Student: The target is a methyltransferase type 12 domain-containing protein from Micromonosporaceae, possibly just one domain of it: MSYEKWRHLVAERTPAPVRNWVSAARLARLRQRNSSRSAQEVFSEVYAARQWGAGDDFDSGSGSRGDAALGYADIVRWLIEQSAGRSAVDIGCGDFRVASLFADALESYHGIDVVPDLVARNSALHGRPGVRFSVLDAATDELPPADICLVRQVLQHLSNDQITRILKRCGQYPLVLVTEHLPAPERTGEPNLDKAHGPDTRLDRGSWVDISRPPFDCAPVVEVLRVPAPTSQYADGEVLSTQLWRPLS

The starting binder is a nanobody: QVQLQESGGGLVQAGGSLRLSCAASGTISNAILTGWYRQAPGKEREFVAAIMVWRAIEYADSVKGRFTISRDNAKNTVYLQMNSLKPEDTAVYYCAVEGLNIEDLEITLYWGQGTQVTVSS

Structure prediction before any mutation:
């Protein structure tokens, strides 16, 4: 019996509020509206709302940064040691809060995001020798070279076409870490159901992004981290899963 | 090749305690998980406890509050402190390590030889 079947640890926690309830009709209308707008437009609106304190990465925010963010930083530091990697690109870097836990282990950290105001803020607050930020759309723009590419809770917000384009560009990197929010085991349906880009996930349908399965079919891939989601959206037992992908092997 | 050797098993009365040790013959630098399993007669091998590289510790429900896993990095040794032992804890206890090779993403499983724990009623 392989270890892989029980590595997904279900940590016992006080249940977070499991109320991100939106009617199917309302969600369908939001997705239709977002499909006609650029990723930069949609996510710039989300960022503006998050400065008020209501962000889409709410479960990794102020109250829930502990175990999930520390676990991720530990895996990234472990990977830096294993690979002797010195540089990273962080796709969808957000406010740099998670990356601040490991950036000091790198010679060069390059955060990228589609939201210009977020990148400007990060550059002003956190920019220093070895830490820089750029406005780039990973689905359309050339990405900088790096030893390690980080993609944490980004793909879950994108359409399958955008994911395919991003993963193709990630193919240049020797090591890629991809982190996604997974449904609870009892709600698990088909992976990779398509959606319009936006702050929502696929969890309403028990779907999630799995880069190892159709239509993405990335290989080889191994899950290296599984932690309880800081805030569950639909059921207790949701997790954040991090997969390590070697595009060039 | 790195080898794992368990020790500390034996016969103990119900309610008693034992401390298992797992010593590695060398450093498994690519280890991402170190843990304990057990196999009772006629049963499948089952998870007991693990320490992950991200420092999370997990226990099977049946041992929570009674068993404690810990690590001494200086000695390359992982411990399982077993308190309040029950006859149901009778099994061969195995130490295991998962090493991940990032060059090809293959997992190497390192198993110990096992140590017998017998809890008399």
């Amino acid at each position: 019996m392989s270890y892989e079947k029980w590595r997904h640890l279900v940590a016992e926690r006080t249940p977070a509020p499991v109320r991100n309830w939106v009617s199917a009709a309302r969600l369908a209308r939001l997705r239709q509206r977002n499909s006609s707008r650029s990723a930069q437009e949609v996510f710039s609106e989300v960022y503006a709302a998050r400065q008020w304190g209501a962000g889409d990465d709410f479960d990794s925010g102020s109250g829930s940064r502990g175990d999930a963010a520390l676990g991720y930083a530990d895996i990234v530091r472990w990977l830096i040691e294993q690979s002797a990697g010195r540089s990273a690109v962080d796709i969808g870097c957000g406010d740099f809060r998670v990356a601040s836990l490991f950036a000091d282990a790198l010679e060069s950290y390059h955060g990228i995001d589609v939201v210009p105001d977020l990148v400007a803020r990060n550059s002003a607050l956190h920019g220093r020798p070895g830490v820089r930020f750029s406005v780039l759309d990973a689905a359309t723009d050339e990405l900088p070279p790096a030893d390690i590419c980080l993609v944490r809770q980004v793909l879950q917000h994108l359409s399958n076409d955008q994911i395919t384009r991003i993963l193709k560009r990630c193919g240049q990197y020797p090591l890629v870490l991809v982190t996604e929010h997974l449904p609870a085991p009892e709600r698990t349906g088909e992976p990779n159901l398509d959606k319009a880009h936006g702050p929502d996930t696929r969890l309403d349908r028990g779907s999630w992004v799995d880069i190892s399965r159709p239509p993405f079919d990335c290989a080889p891939v191994v899950e290296v981290l599984r932690v309880p989601a800081p805030t569950s959206q639909y059921a207790d037992g949701e997790v954040l899963s991090t997969q390590l992908w070697r595009p060039l092997s | 090749q790195v080898q794992l050797q368990e020790s500390g098993g034996g016969l103990v009365q119900a309610g008693g305690s034992l401390r298992l040790s797992c010593a590695a013959s060398g450093t498994i630098s690519n280890a991402i998980l170190t843990g304990w399993y057990r196999q009772a007669p006629g049963k499948e091998r089952e998870f007991v406890a693990a320490i992950m590289v991200w420092r999370a510790i997990e226990y099977a429900d049946s041992v929570k509050g009674r068993f404690t896993i810990s690590r001494d990095n200086a000695k390359n040794t992982v411990y399982l402190q077993m308190n309040s032992l029950k006859p149901e804890d009778t099994a061969v206890y195995y130490c295991a390590v998962e090493g991940l090779n990032i060059e090809d993403l293959e997992i190497t499983l390192y198993w110990g030889q096992g140590t017998q724990v017998t809890v008399s009623s």

How does it sit?

Tutor: The structures and binding effects are all computed, so they may be mistaken. Numbering runs sequentially along each chain, with no antibody scheme. The binder's I32, V53, L100 and I102 gather around W78, on a target helix. Binder W54 and L105 reach neighboring strands, R55 pairs with target D74, and L33, Y37 and F47 touch target W6.

Student: The first round is I32E, in CDR1, where the isoleucine rests against target W78. What happens?

Tutor: Predicted binding is greatly reduced, and no reliable pose emerges. A charged carboxylate is probably a poor substitute for a hydrocarbon against that ring.

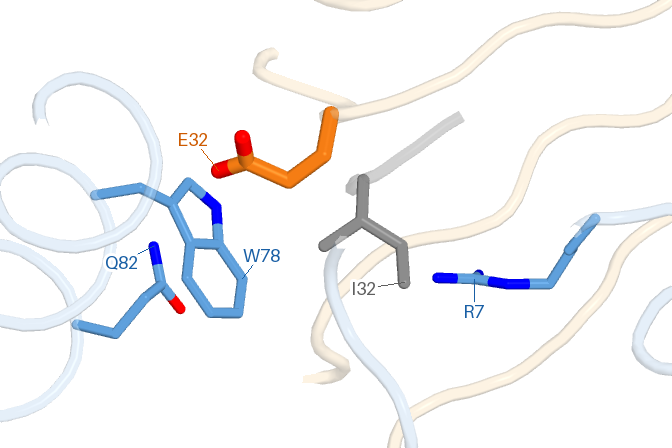
I32E overlaid on the earlier pose near target R7, W78 and Q82, with the old side chain gray, the new one orange and target residues blue. The close-ups each come from a single predicted structure, whose polar contacts are dashed; the text goes by what most predictions agree on, which may be fewer bonds.

Student: What about S29N? This CDR1 serine makes a backbone hydrogen bond to target Q82.

Tutor: Predicted binding is essentially unchanged, so we keep serine. Asparagine makes the same bond, as one might expect when the backbone supplies it.

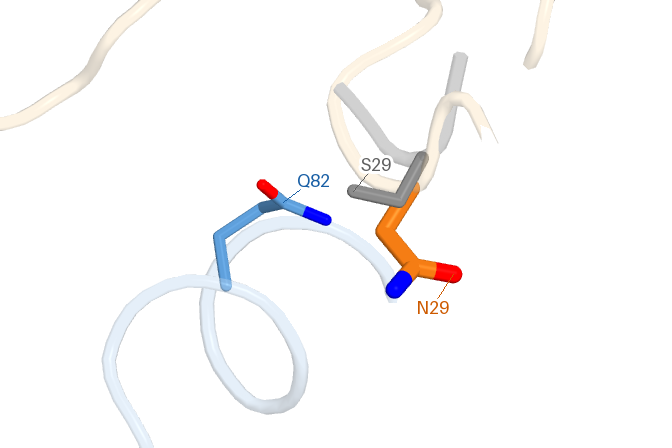
S29N beside target Q82.

Student: And L109T, at a CDR3 leucine with no lasting target contact?

Tutor: It is predicted to bind more tightly and becomes the working design. Threonine makes no steady contact either, and binder W54 stops touching target D74, so the contacts don't explain the gain.

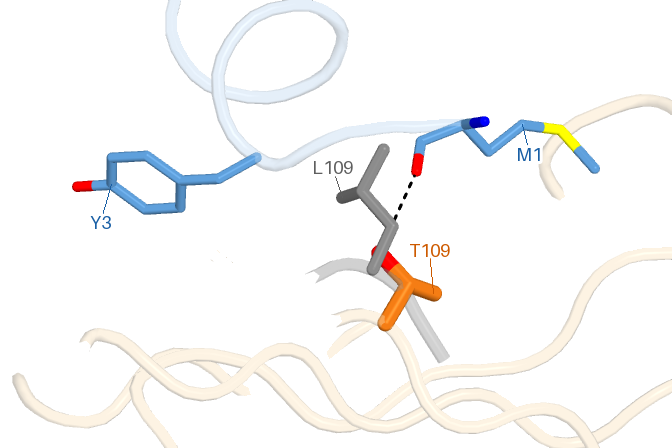
L109T with target M1 and Y3.

Student: Next is N30Y in CDR1. The asparagine only grazes target W78 and Q82.

Tutor: That is predicted to destabilize the complex. Tyrosine reaches W78 and V224, but the pose shifts and binder A31 loses a backbone hydrogen bond to W78. Fitting the ring in may cost more than its contacts repay.

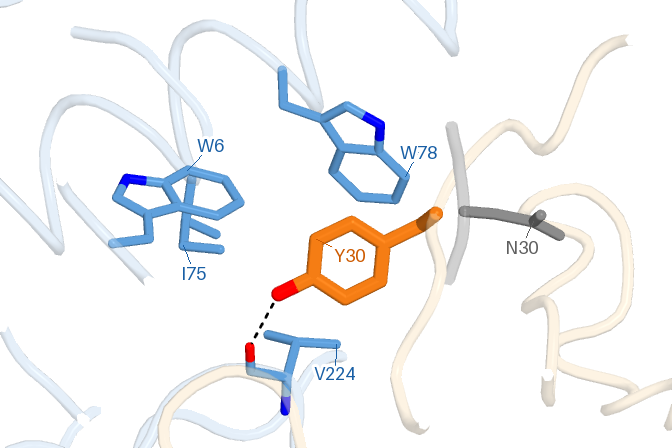
N30Y near target W6, I75, W78 and V224, with the old binder overlaid on the new pose.

Student: In the working design, CDR3's I107 leans on target Y3. How does I107V fare?

Tutor: Predicted binding is about the same, and isoleucine stays. The shorter valine loses touch with Y3, which suggests that contact contributes little.

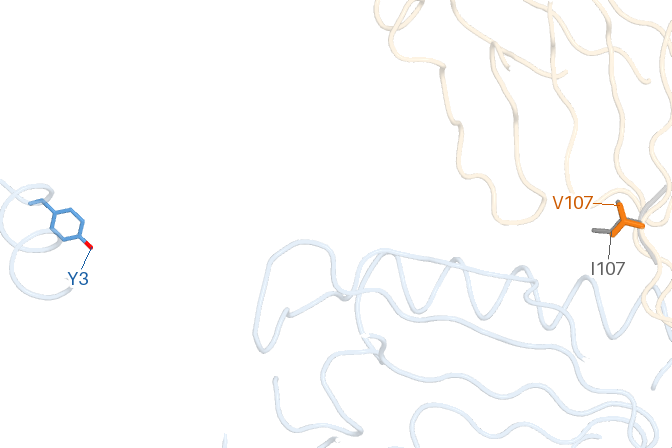
I107V beside target Y3.

Student: V53D changes a CDR2 valine that sits against target W78.

Tutor: The variant is predicted to bind far more weakly, with no dependable pose. As at position 32, the likely cost is taking a charge out of water and pressing it against tryptophan.

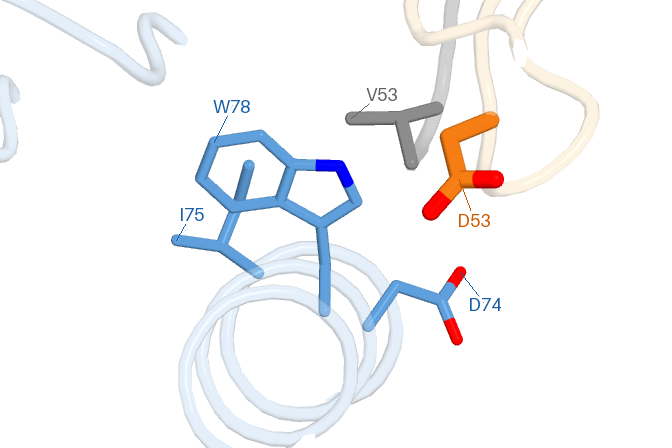
V53D overlaid on the earlier pose, with target D74, I75 and W78.

Student: What of I102M? This CDR3 isoleucine nestles among target W78, L79, Q82 and S83, and makes a backbone hydrogen bond to R246.

Tutor: Predicted binding is reduced. Methionine keeps Q82 and the R246 bond, but trades the other contacts for L175 and L244. Binder E103 also loses a salt bridge to R246. Branched isoleucine seems to fit the helix better than a long, flexible chain.

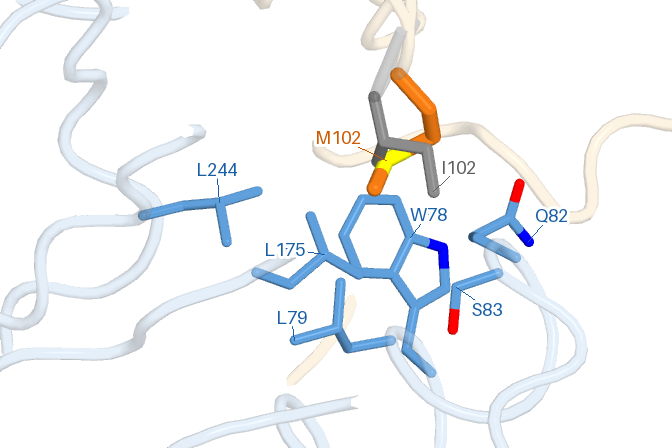
I102M among target W78, L79, Q82, S83, L175 and L244.

Student: Then comes L100G, at the CDR3 leucine spanning target W78 and V222.

Tutor: It is predicted to destabilize the complex severely, and the pose becomes uncertain. Glycine presumably leaves a gap between helix and strand, and may loosen the loop.

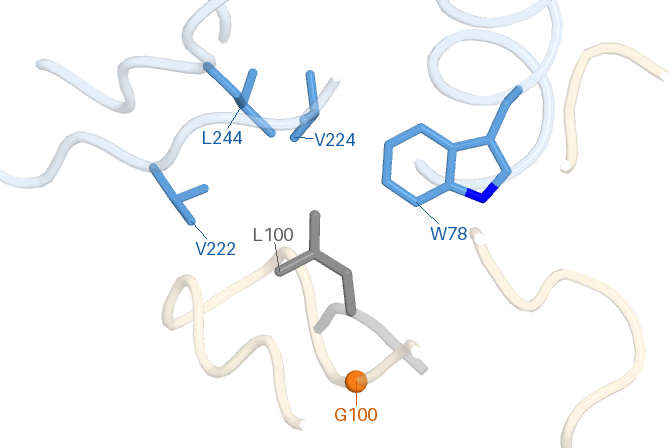
L100G with target W78, V222, V224 and L244.

Student: This round combines W54Y+I102Q+L105W. In CDR2, W54 touches target G71, I75, V224 and L225. I102 holds its place on the helix, while CDR3's L105 covers target P220, V221, V222, L244 and R246.

Tutor: Predicted binding is sharply reduced, without a trustworthy pose. Glutamine brings polarity to a largely greasy site, and tryptophan could crowd the strands, but no single mutation can be blamed.

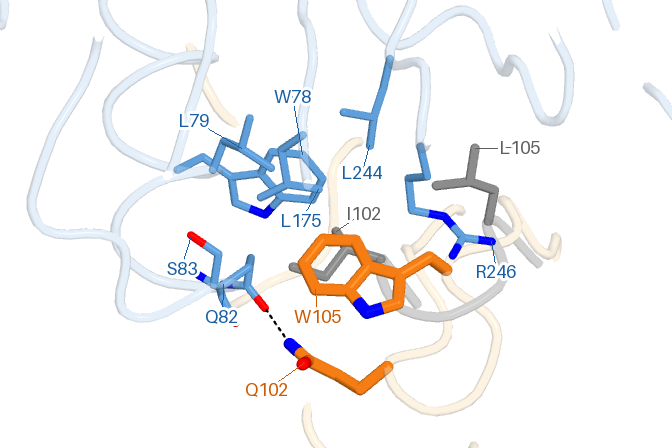
The I102Q+L105W portion of the round, with target W78, L79, Q82, S83, L175, L244 and R246.

Student: How about L100E, at that same leucine between target W78 and V222?

Tutor: This is predicted to bind much more weakly, and no pose is convincing. Glutamate supplies the bulk glycine lacks, so the position appears to need bulk that is also nonpolar.

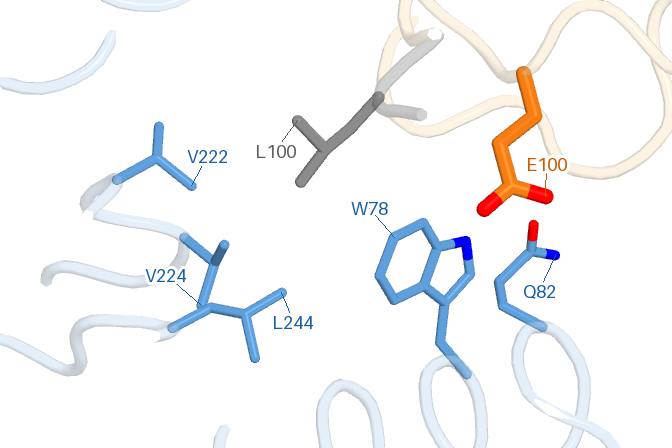
L100E overlaid on the earlier pose, with target W78, Q82, V222, V224 and L244.

Student: R55V replaces the CDR2 arginine that lies against target D74 and forms a salt bridge with it.

Tutor: Predicted binding is reduced. Valine touches target L70, and binder W54 regains D74, but these apparently don't compensate for the lost charge pair.

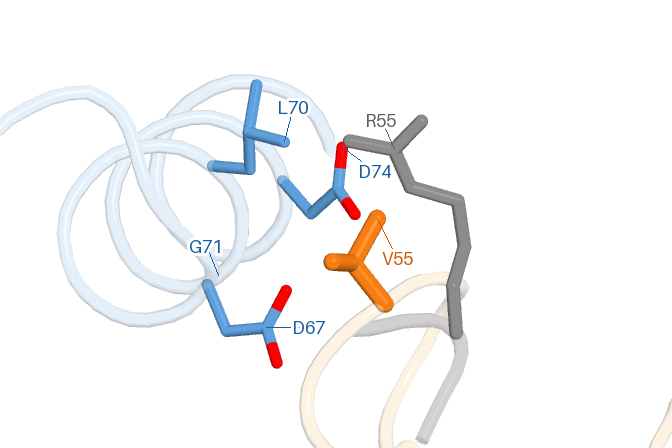
R55V with target D67, L70, G71 and D74.

Student: And L33R, where the CDR1 leucine contacts target W6?

Tutor: Predicted binding is improved, so R33 joins T109 in the working design. Arginine has no steady target partner, leaving the gain unexplained, though the leucine's contact with W6 looks dispensable.

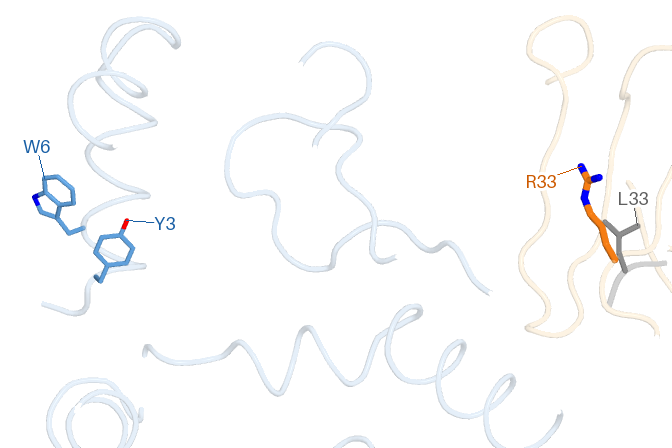
L33R near target Y3 and W6.

Student: What does D104Q do? This CDR3 aspartate just brushes target R246.

Tutor: It is predicted to bind more weakly, so we keep aspartate. Glutamine has no lasting contact, although binder I102 picks up target L244. The negative charge may help attract R246 even without close contact.

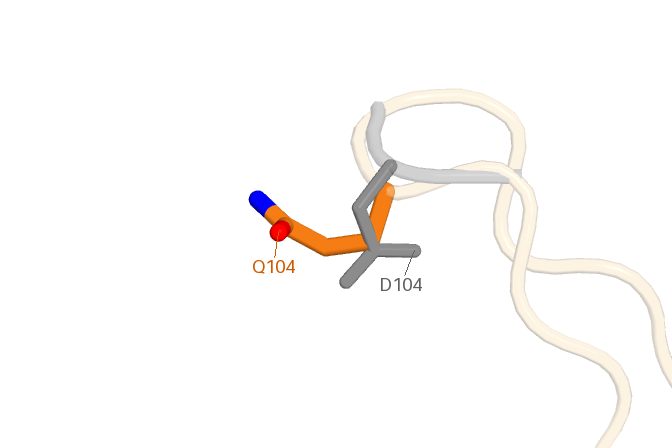
D104Q, with no target residue near enough to draw.

Student: Now take V53P+W54F+E58Y, around CDR2. V53 rests on target W78, W54 on G71, I75, V224 and L225, and E58 has no regular partner.

Tutor: Together they are predicted to stabilize the complex greatly, and all are carried forward. The pose shifts. P53 retains W78, while F54 lies along D74, R77, W78 and E81, with a backbone hydrogen bond to D74. Y58 meets D67, G71 and V227, hydrogen-bonding to the backbones of D67 and G71.

Elsewhere, binder I32 gains target I75, M52 gains D74, and R33 hydrogen-bonds to the backbone of target V224, while R55 gives up its salt bridge. Broader coverage of the helix plausibly explains the gain, but we can't credit any one mutation.

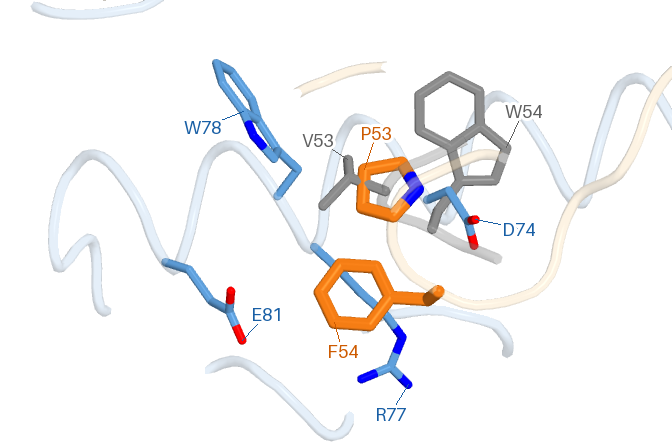
The V53P+W54F portion of the round, with target D74, R77, W78 and E81 and the old binder overlaid on the new pose.

Student: Which design comes out best overall?

Tutor: The one carrying L33R+V53P+W54F+E58Y+L109T, which has a confidently modelled interface and is predicted to bind far more tightly than the start: QVQLQESGGGLVQAGGSLRLSCAASGTISNAIRTGWYRQAPGKEREFVAAIMPFRAIYYADSVKGRFTISRDNAKNTVYLQMNSLKPEDTAVYYCAVEGLNIEDLEITTYWGQGTQVTVSS

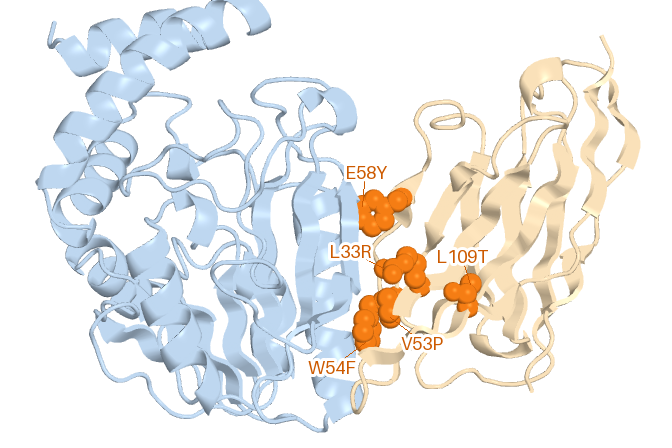
The final complex, with the target pale blue, the binder pale orange and the side chains that differ from the start as orange spheres.

Student: So what does this target want from a binder?

Tutor: The predictions favor nonpolar side chains around target W78: isoleucine at binder positions 32 and 102, leucine at 100, and valine or, in the final combination, proline at 53. L105 covers the neighboring strands, though it is never varied alone. Along the helix they favor F54 and Y58 as a set with P53, and near target R246 they favor acidic side chains, with E103 forming a salt bridge and aspartate preferred to glutamine at 104.

R33 and T109 are favored for unclear reasons. Arginine beats valine at 55 in the earlier pose, but finally sits near the like charge of target R77. Positions 29 and 107 tolerate conservative swaps. The predictions argue against tyrosine at 30 and methionine at 102, and most strongly against removing the side chain at 100 or placing negative charge at 32, 53 or 100.